The target is a short-chain dehydrogenase from Ferroacidibacillus organovorans.

Target sequence: MKALVTGANKGIGFEIARNLGKRGYDILIGARDKVRGQAAVEELAAEGLSTTYIKIDLNDFDSLHTAAKRIDSLDILVHELCSCPQ

Starting minibinder: HEEEEERRRRWTLIIPPNYGPGPVYITITLVDENGRSASIRVVYENGRITVSFYDENSEEGREKLEEFIEELEEIEEVESPIELILRILQILQ

The two are predicted to dock like this:
Amino acid sequence: MKALVTGANKGIGFEIARNLGKRGYDILIGARDKVRGQAAVEELAAEGLSTTYIKIDLNDFDSLHTAAKRIDSLDILVHELCSCPQ
Amino acid sequence: HEEEEERRRRWTLIIPPNYGPGPVYITITLVDENGRSASIRVVYENGRITVSFYDENSEEGREKLEEFIEELEEIEEVESPIELILRILQILQ
């Protein structure tokens, strides 16, 4: 089973990725910044979890197109939104 | 002048893709800080998007999703369910 968690290099997204990994998911860490994303992958891998970095930049359409081609299947996506009331 | 951000609403977006025979179904669920949810079903078939609500327990979640329905229905030319999901994220950001 494969899960994409965006914004997962820190905070709540990182904890969600850890918990999904403990449930047996192969985790795709989606982040705009490769350095921070790979660091998160290495931290989870040190815990024995199956993780891979994938670049997700919602302001860069080409990065989304590339990511869609790299992902052959996905069972769940988790994304955190932060919004103000309008 | 910038609005304070300490108590901004946080939403968890959960998309459990559902692939079956026929149209592609994607369920989008927003969960608010109180654990209430609002959900829409996105159906992609023959290059067309249809969006409908089926869980409106979060009034604020319903209103937020409603803001984007028109844009969601304008999505065209996706090559895969994953590309559709990423386009949806781009709209909702």

All structures and binding outcomes here are computed predictions, and none has been measured in an experiment.

The first mutant is L86→V, in helix 3 of the binder, where leucine rests against the target's helical residues L64, A67 and A68. Predicted affinity decreases, so the starting design remains the parent sequence, the best so far and the basis for the next edit. The mutant cannot be placed reliably on the target. Valine is shorter and branches at its β-carbon, so it probably reaches this surface less well and suits the helix less.

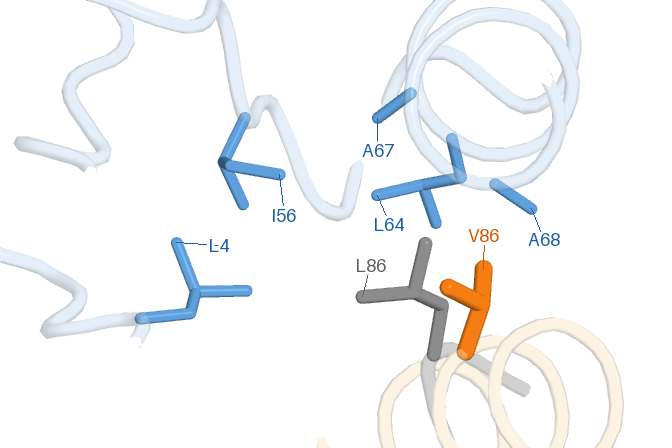
L86→V, with the old side chain in gray, the new one in orange, and target residues including L64, A67 and A68 in blue. Each close-up shows one of several predicted models, with close polar atoms joined by dashes; the description keeps to bonds found in a majority of the models.

I14→V trims a residue of binder strand 1 that lies against target I76. The edit is predicted to be harmless but brings no gain, and it is not kept. Valine still touches I76, which suggests that isoleucine's extra carbon adds little.

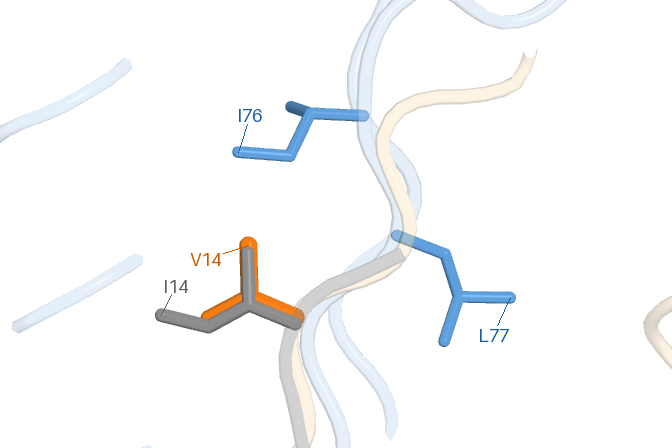
I14→V beside target I76 and L77.

Y19→D changes a binder loop residue that only grazes target L74. The modelled interaction gets weaker, and the parent sequence stays. No dependable bound arrangement emerges. So faint a contact does not explain the loss, although tyrosine may help to shape the loop.

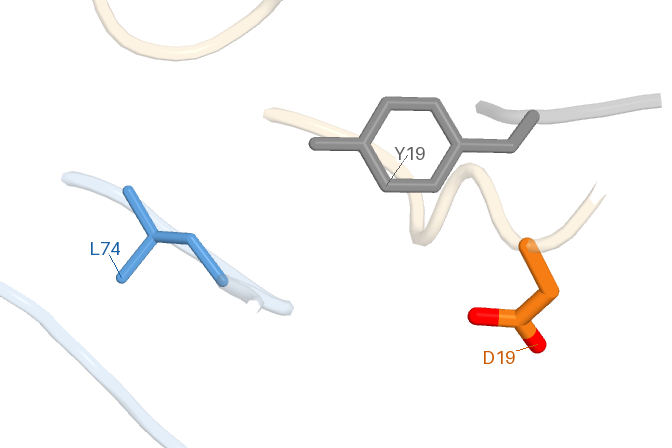
Y19→D, laid onto the parent's pose, near target L74.

I85→E puts a charge in helix 3, where isoleucine makes marginal contact with target L77. Predicted affinity is about unchanged, and the edit is left behind. Glutamate just brushes target L74 and L77, so its charge can perhaps remain exposed to water.

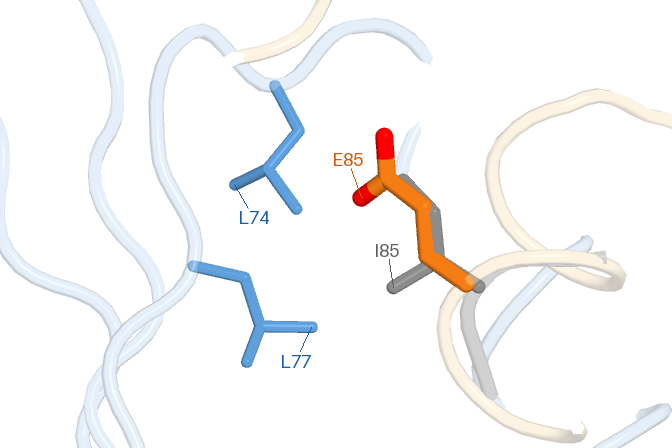
I85→E with target L74 and L77.

Q90→W replaces a helix 3 glutamine that hydrogen-bonds to the backbone of target L58 and touches target L64. This mutant is expected to be a much stronger binder and becomes the parent sequence. Tryptophan gives up the hydrogen bond but spreads over target L58, N59, D60, F61 and L64. Elsewhere, binder R8 gains contact with target P85, binder L89 loses target L77, and binder Q93 loses its hydrogen bond to target N59. Burying a broad ring against this partly hydrophobic patch probably outweighs those losses.

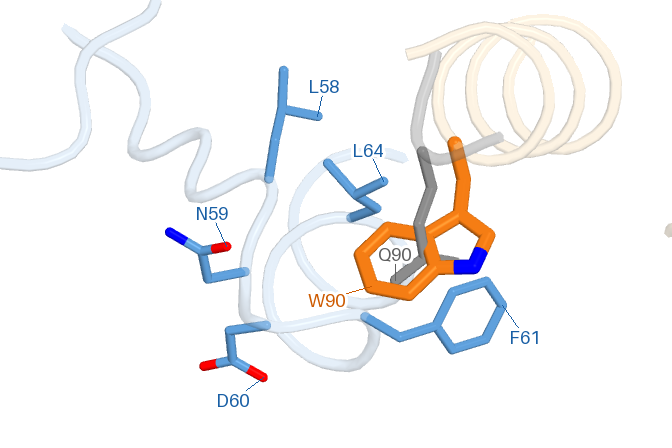
Q90→W among target L58, N59, D60, F61 and L64.

The next mutant is E83→R + Q93→N. Binder E83, in helix 3, touches target A68, while the terminal Q93 lies against target L58 and hydrogen-bonds to its backbone. Predicted affinity increases, and both edits join W90 in the parent sequence. The arginine hydrogen-bonds to target H65, and the asparagine stays against L58 while bonding to target H79. Binder T12 and L13 also pick up target E80 and L77, respectively, though binder R8, I82 and L86 lose some packing. The new polar contacts may account for the gain, but neither edit can be credited alone.

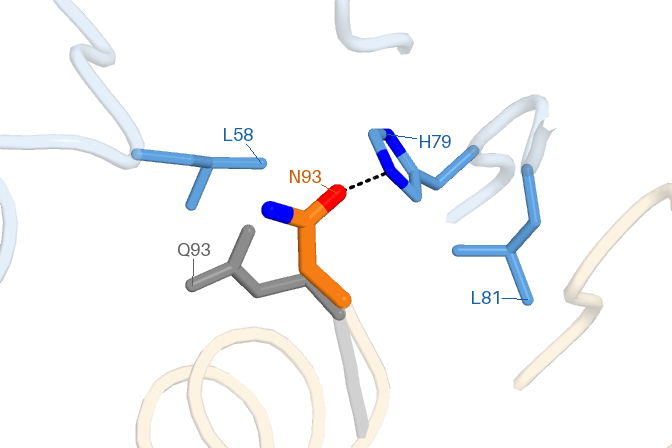
Q93→N with target L58, H79 and L81.

I14→T returns to the strand residue that sits against target I76. The edit is predicted to be very damaging and is dropped. Threonine loses I76 and only skims target D75. Binder T12 lets go of target E80, which forms a salt bridge with binder R10 instead. Threonine is about the size of the valine tolerated earlier, so the likely problem is its polar hydroxyl at a hydrophobic contact.

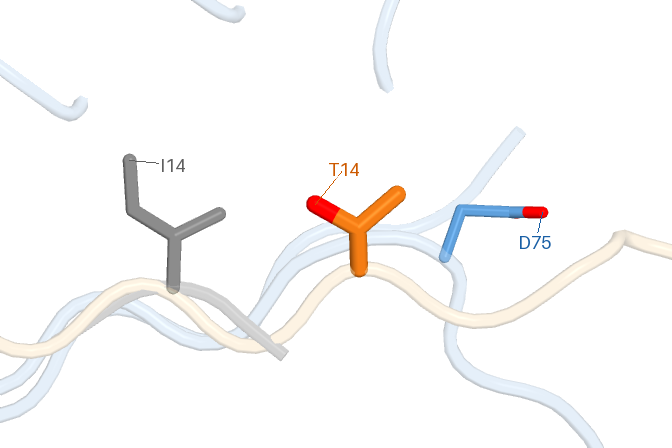
I14→T near target D75, with the old binder laid onto the new pose.

I15→Q + W90→A alters both strand and helix. Binder I15 pairs its backbone with target L77 and also packs against it, while W90 covers the target patch from L58 to F61, along with L64. Predicted affinity decreases sharply, and neither edit is kept. The mutant has no well-defined position on the target. Both edits remove hydrophobic surface, a plausible cause, but their shares cannot be separated.

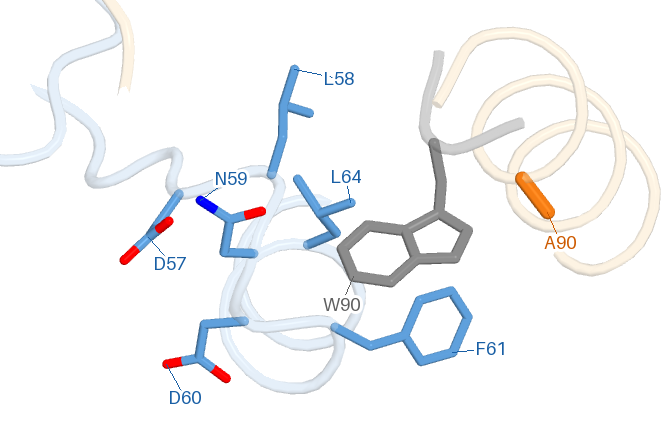
W90→A with target residues including L58, F61 and L64.

In R8→Y + K64→L, the binder exchanges a loop arginine that touches target C82 and a helix 2 lysine that scarcely reaches target L81. The modelled interaction gets much weaker, so the parent sequence stands. The predicted complex is too uncertain to read contacts from. The modest original contacts do not explain so large an effect, and either edit could be responsible.

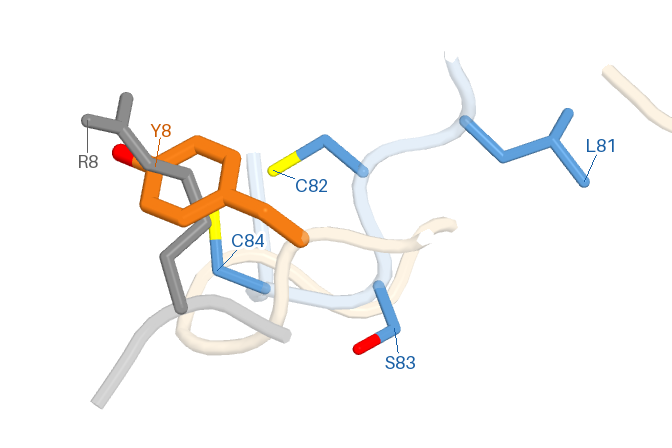
R8→Y, laid onto the parent's pose, alongside target L81 to C84.

L89→Q changes a helix 3 leucine that, in the current parent sequence, nestles among target L58, L77 and H79. The mutant is expected to be a far weaker binder and is set aside. No reliable complex is predicted. Glutamine has comparable reach, but burying its amide between leucines probably costs hydrogen bonds to water that the site cannot replace.

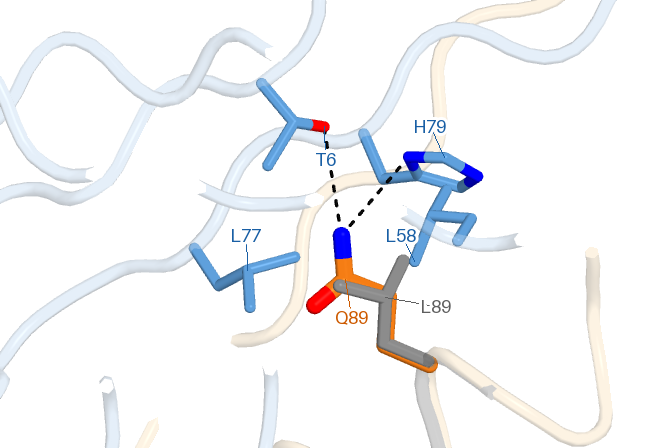
L89→Q among target T6, L58, L77 and H79.

I14→V now appears on the updated parent sequence, where isoleucine still contacts target I76. It is predicted to be tolerated, with no real change, and isoleucine is retained. Valine again preserves the I76 contact. Valine and threonine have now been compared on the same background, and their similar shapes strengthen the inference that this position needs to be nonpolar.

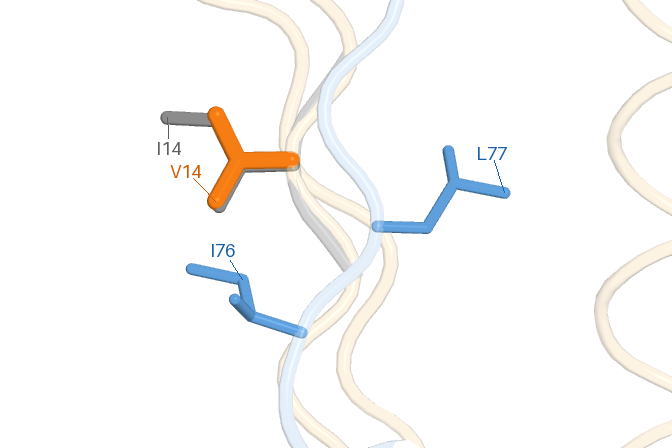
I14→V in the updated parent sequence, next to target I76 and L77.

L86→Y places an aromatic ring where the helix 3 leucine now meets target A67 and A68. The edit is predicted to be very harmful, and leucine stays. The binder's placement becomes uncertain, possibly because tyrosine is too bulky to fit between the two helices. Together with the valine result, this suggests a site matched to leucine's size and shape.

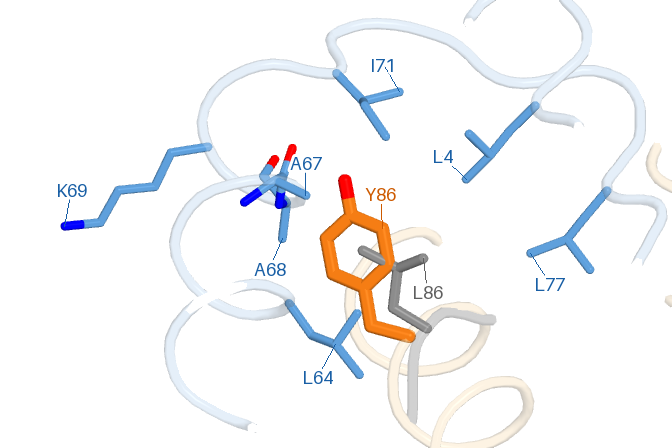
L86→Y, laid onto the parent's pose, with target residues including L64, A67, A68 and I71.

W90→Q restores the original glutamine in place of the ring that spans target L58 to F61 and L64. Predicted affinity decreases greatly, and tryptophan is retained. Glutamine reaches only L64, and the hydrogen bonds from binder T12 to target E80 and from binder Y19 to target L74 disappear. This reversal supports the idea that broad packing at position 90 matters, even with R83 and N93 present.

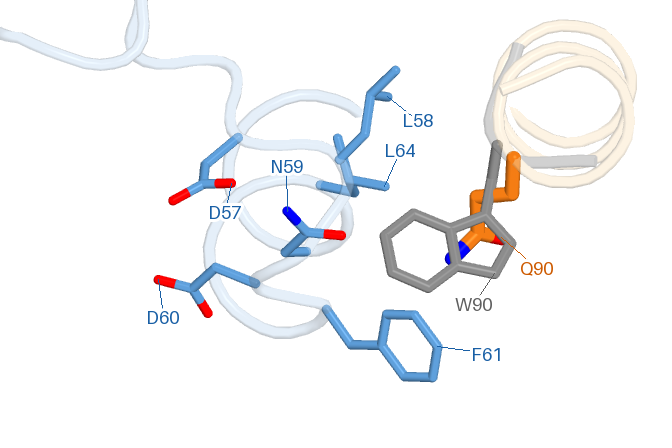
W90→Q facing target D57 to F61 and L64.

L13→N edits a strand 1 leucine that touches target L77 and H79 and pairs with the backbone of H79. The modelled interaction gets far weaker, and the edit is discarded. Asparagine makes no lasting contact, and the binder shifts. Its W11 leaves target L81, while its T27 forms backbone hydrogen bonds with target D75 and L77. Asparagine could in principle make the same backbone bonds as leucine, so hydrophobic side-chain packing probably helps hold the original strand pairing in place.

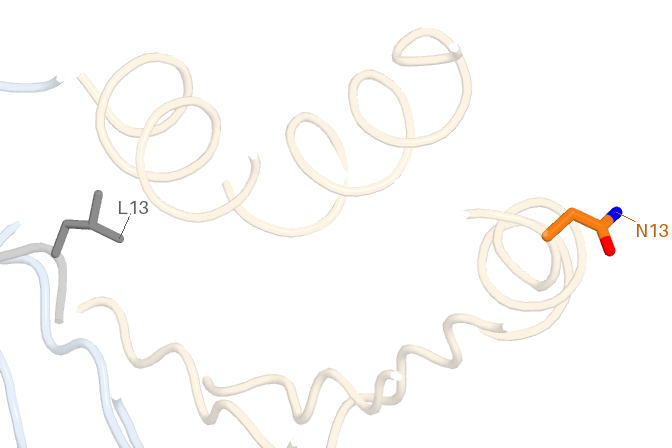
L13→N, with the old binder laid onto the new pose and no target residue near enough to draw.

W11→F + I82→T shrinks two side chains. Binder W11, in strand 1, meets target L81 through both packing and backbone pairing, and binder I82, in helix 3, lies against target I71, S73 and L74. This mutant is expected to be a much weaker binder and is not carried forward. Its bound geometry is unresolved. A smaller ring at 11, a more polar residue at 82, or both could be the cause.

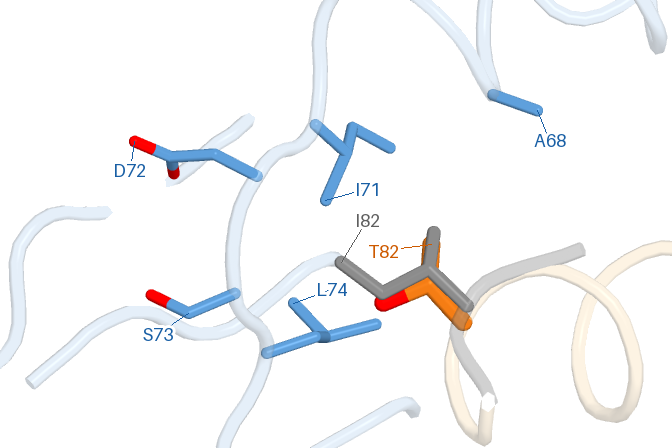
I82→T with target A68 and I71 to L74.

Y19→R revisits the loop tyrosine, which in this parent sequence rests on target L74 and hydrogen-bonds to its backbone. The edit is predicted to be highly damaging, so tyrosine remains. The mutant finds no convincing placement. Since acidic and basic replacements both fare worse, tyrosine's neutral aromatic side chain may be what suits this loop and the neighbouring target leucine.

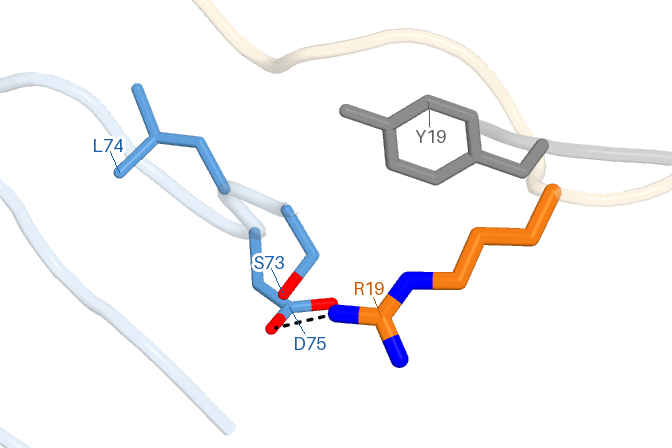
Y19→R beside target S73, L74 and D75.

L13→T puts a β-branched residue, generally at home in strands, where leucine contacts target L77 and H79. Predicted affinity decreases steeply, and the parent sequence is unchanged. There is no trustworthy complex to inspect. Threonine, like asparagine, is smaller and more polar than leucine, so a preference for strands apparently cannot replace hydrophobic bulk here.

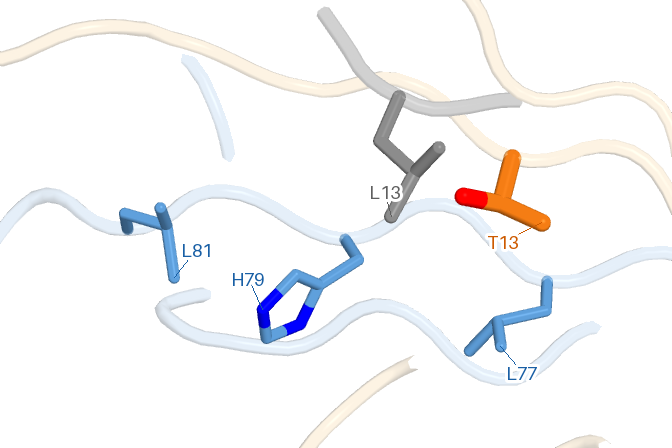
L13→T with target L77, H79 and L81.

P16→V replaces a strand 1 proline that makes only glancing contact with target D75 and I76. The edit is predicted to be advantageous and enters the parent sequence. Valine settles against I76, and binder I82 regains target A68, although binder L13 loses target L77. The likely benefit is added hydrophobic packing, perhaps helped by a backbone better suited to a strand than proline's.

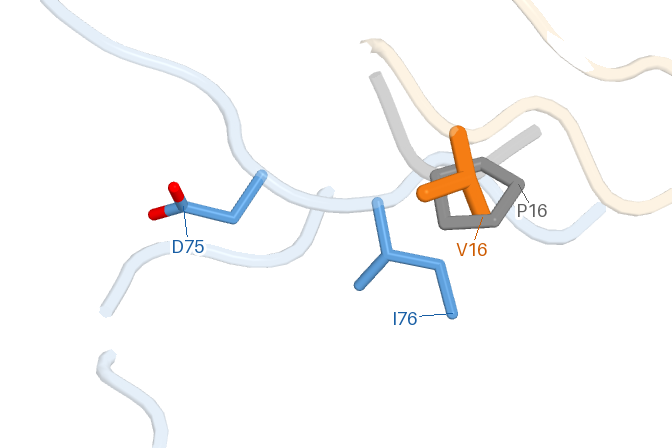
P16→V next to target D75 and I76.

I82→Y enlarges the helix 3 residue that now sits against target A68, I71, D72, S73 and L74. The modelled interaction gets much weaker, and isoleucine is kept. Tyrosine retains the contacts from I71 to L74 and adds a hydrogen bond to the backbone of D72, but it loses A68. The ring may fit less snugly, although these contacts alone hardly explain the size of the drop.

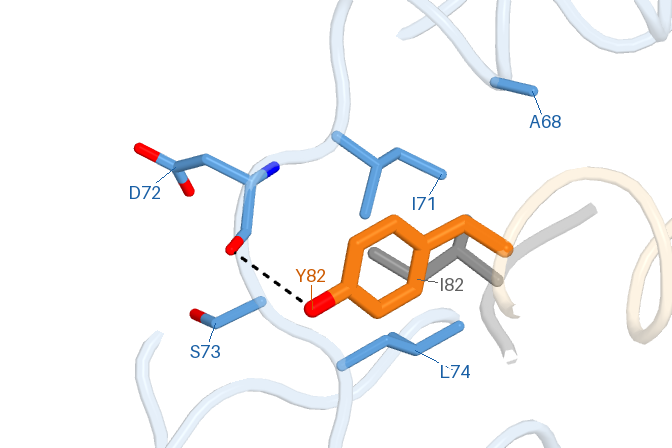
I82→Y among target A68, I71, D72, S73 and L74.

The best design overall carries P16→V + E83→R + Q90→W + Q93→N. It is expected to be a much stronger binder than the starting design, and its interface is predicted with confidence.

Final sequence: HEEEEERRRRWTLIIVPNYGPGPVYITITLVDENGRSASIRVVYENGRITVSFYDENSEEGREKLEEFIEELEEIEEVESPIRLILRILWILN

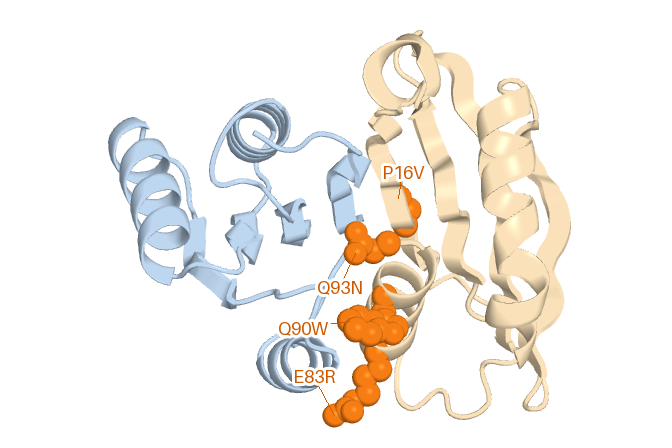
The whole final complex, with the target in pale blue, the binder in pale orange, and the side chains that differ from the start as orange spheres.

The predictions favor a binder that holds this target with a strand and a helix. In the strand, binder W11, L13 and I15 pair their backbones with target L81, H79 and L77 and add hydrophobic packing. Leucine is favored over smaller polar residues at binder position 13, whereas positions 11 and 15 change only in double mutants, leaving their individual needs less certain. Target I76 favors nonpolar partners, with isoleucine or valine at binder position 14 and valine over proline at 16. In the binder's following loop, tyrosine at 19 is preferred to aspartate or arginine.

In helix 3, the clearest predicted gain comes from tryptophan at 90, covering the target patch around L58, F61 and L64. Binder positions 82, 86 and 89 favor medium-sized aliphatic side chains, namely isoleucine, leucine and leucine. Binder R83 and N93 are favored as a pair, hydrogen-bonding to target H65 and H79, and binder position 85 tolerates glutamate in the starting design. The binder changes to avoid, by these predictions, are polar residues at 13, 14 and 89, tyrosine at 82 or 86, valine at 86, and loss of the large ring at 90.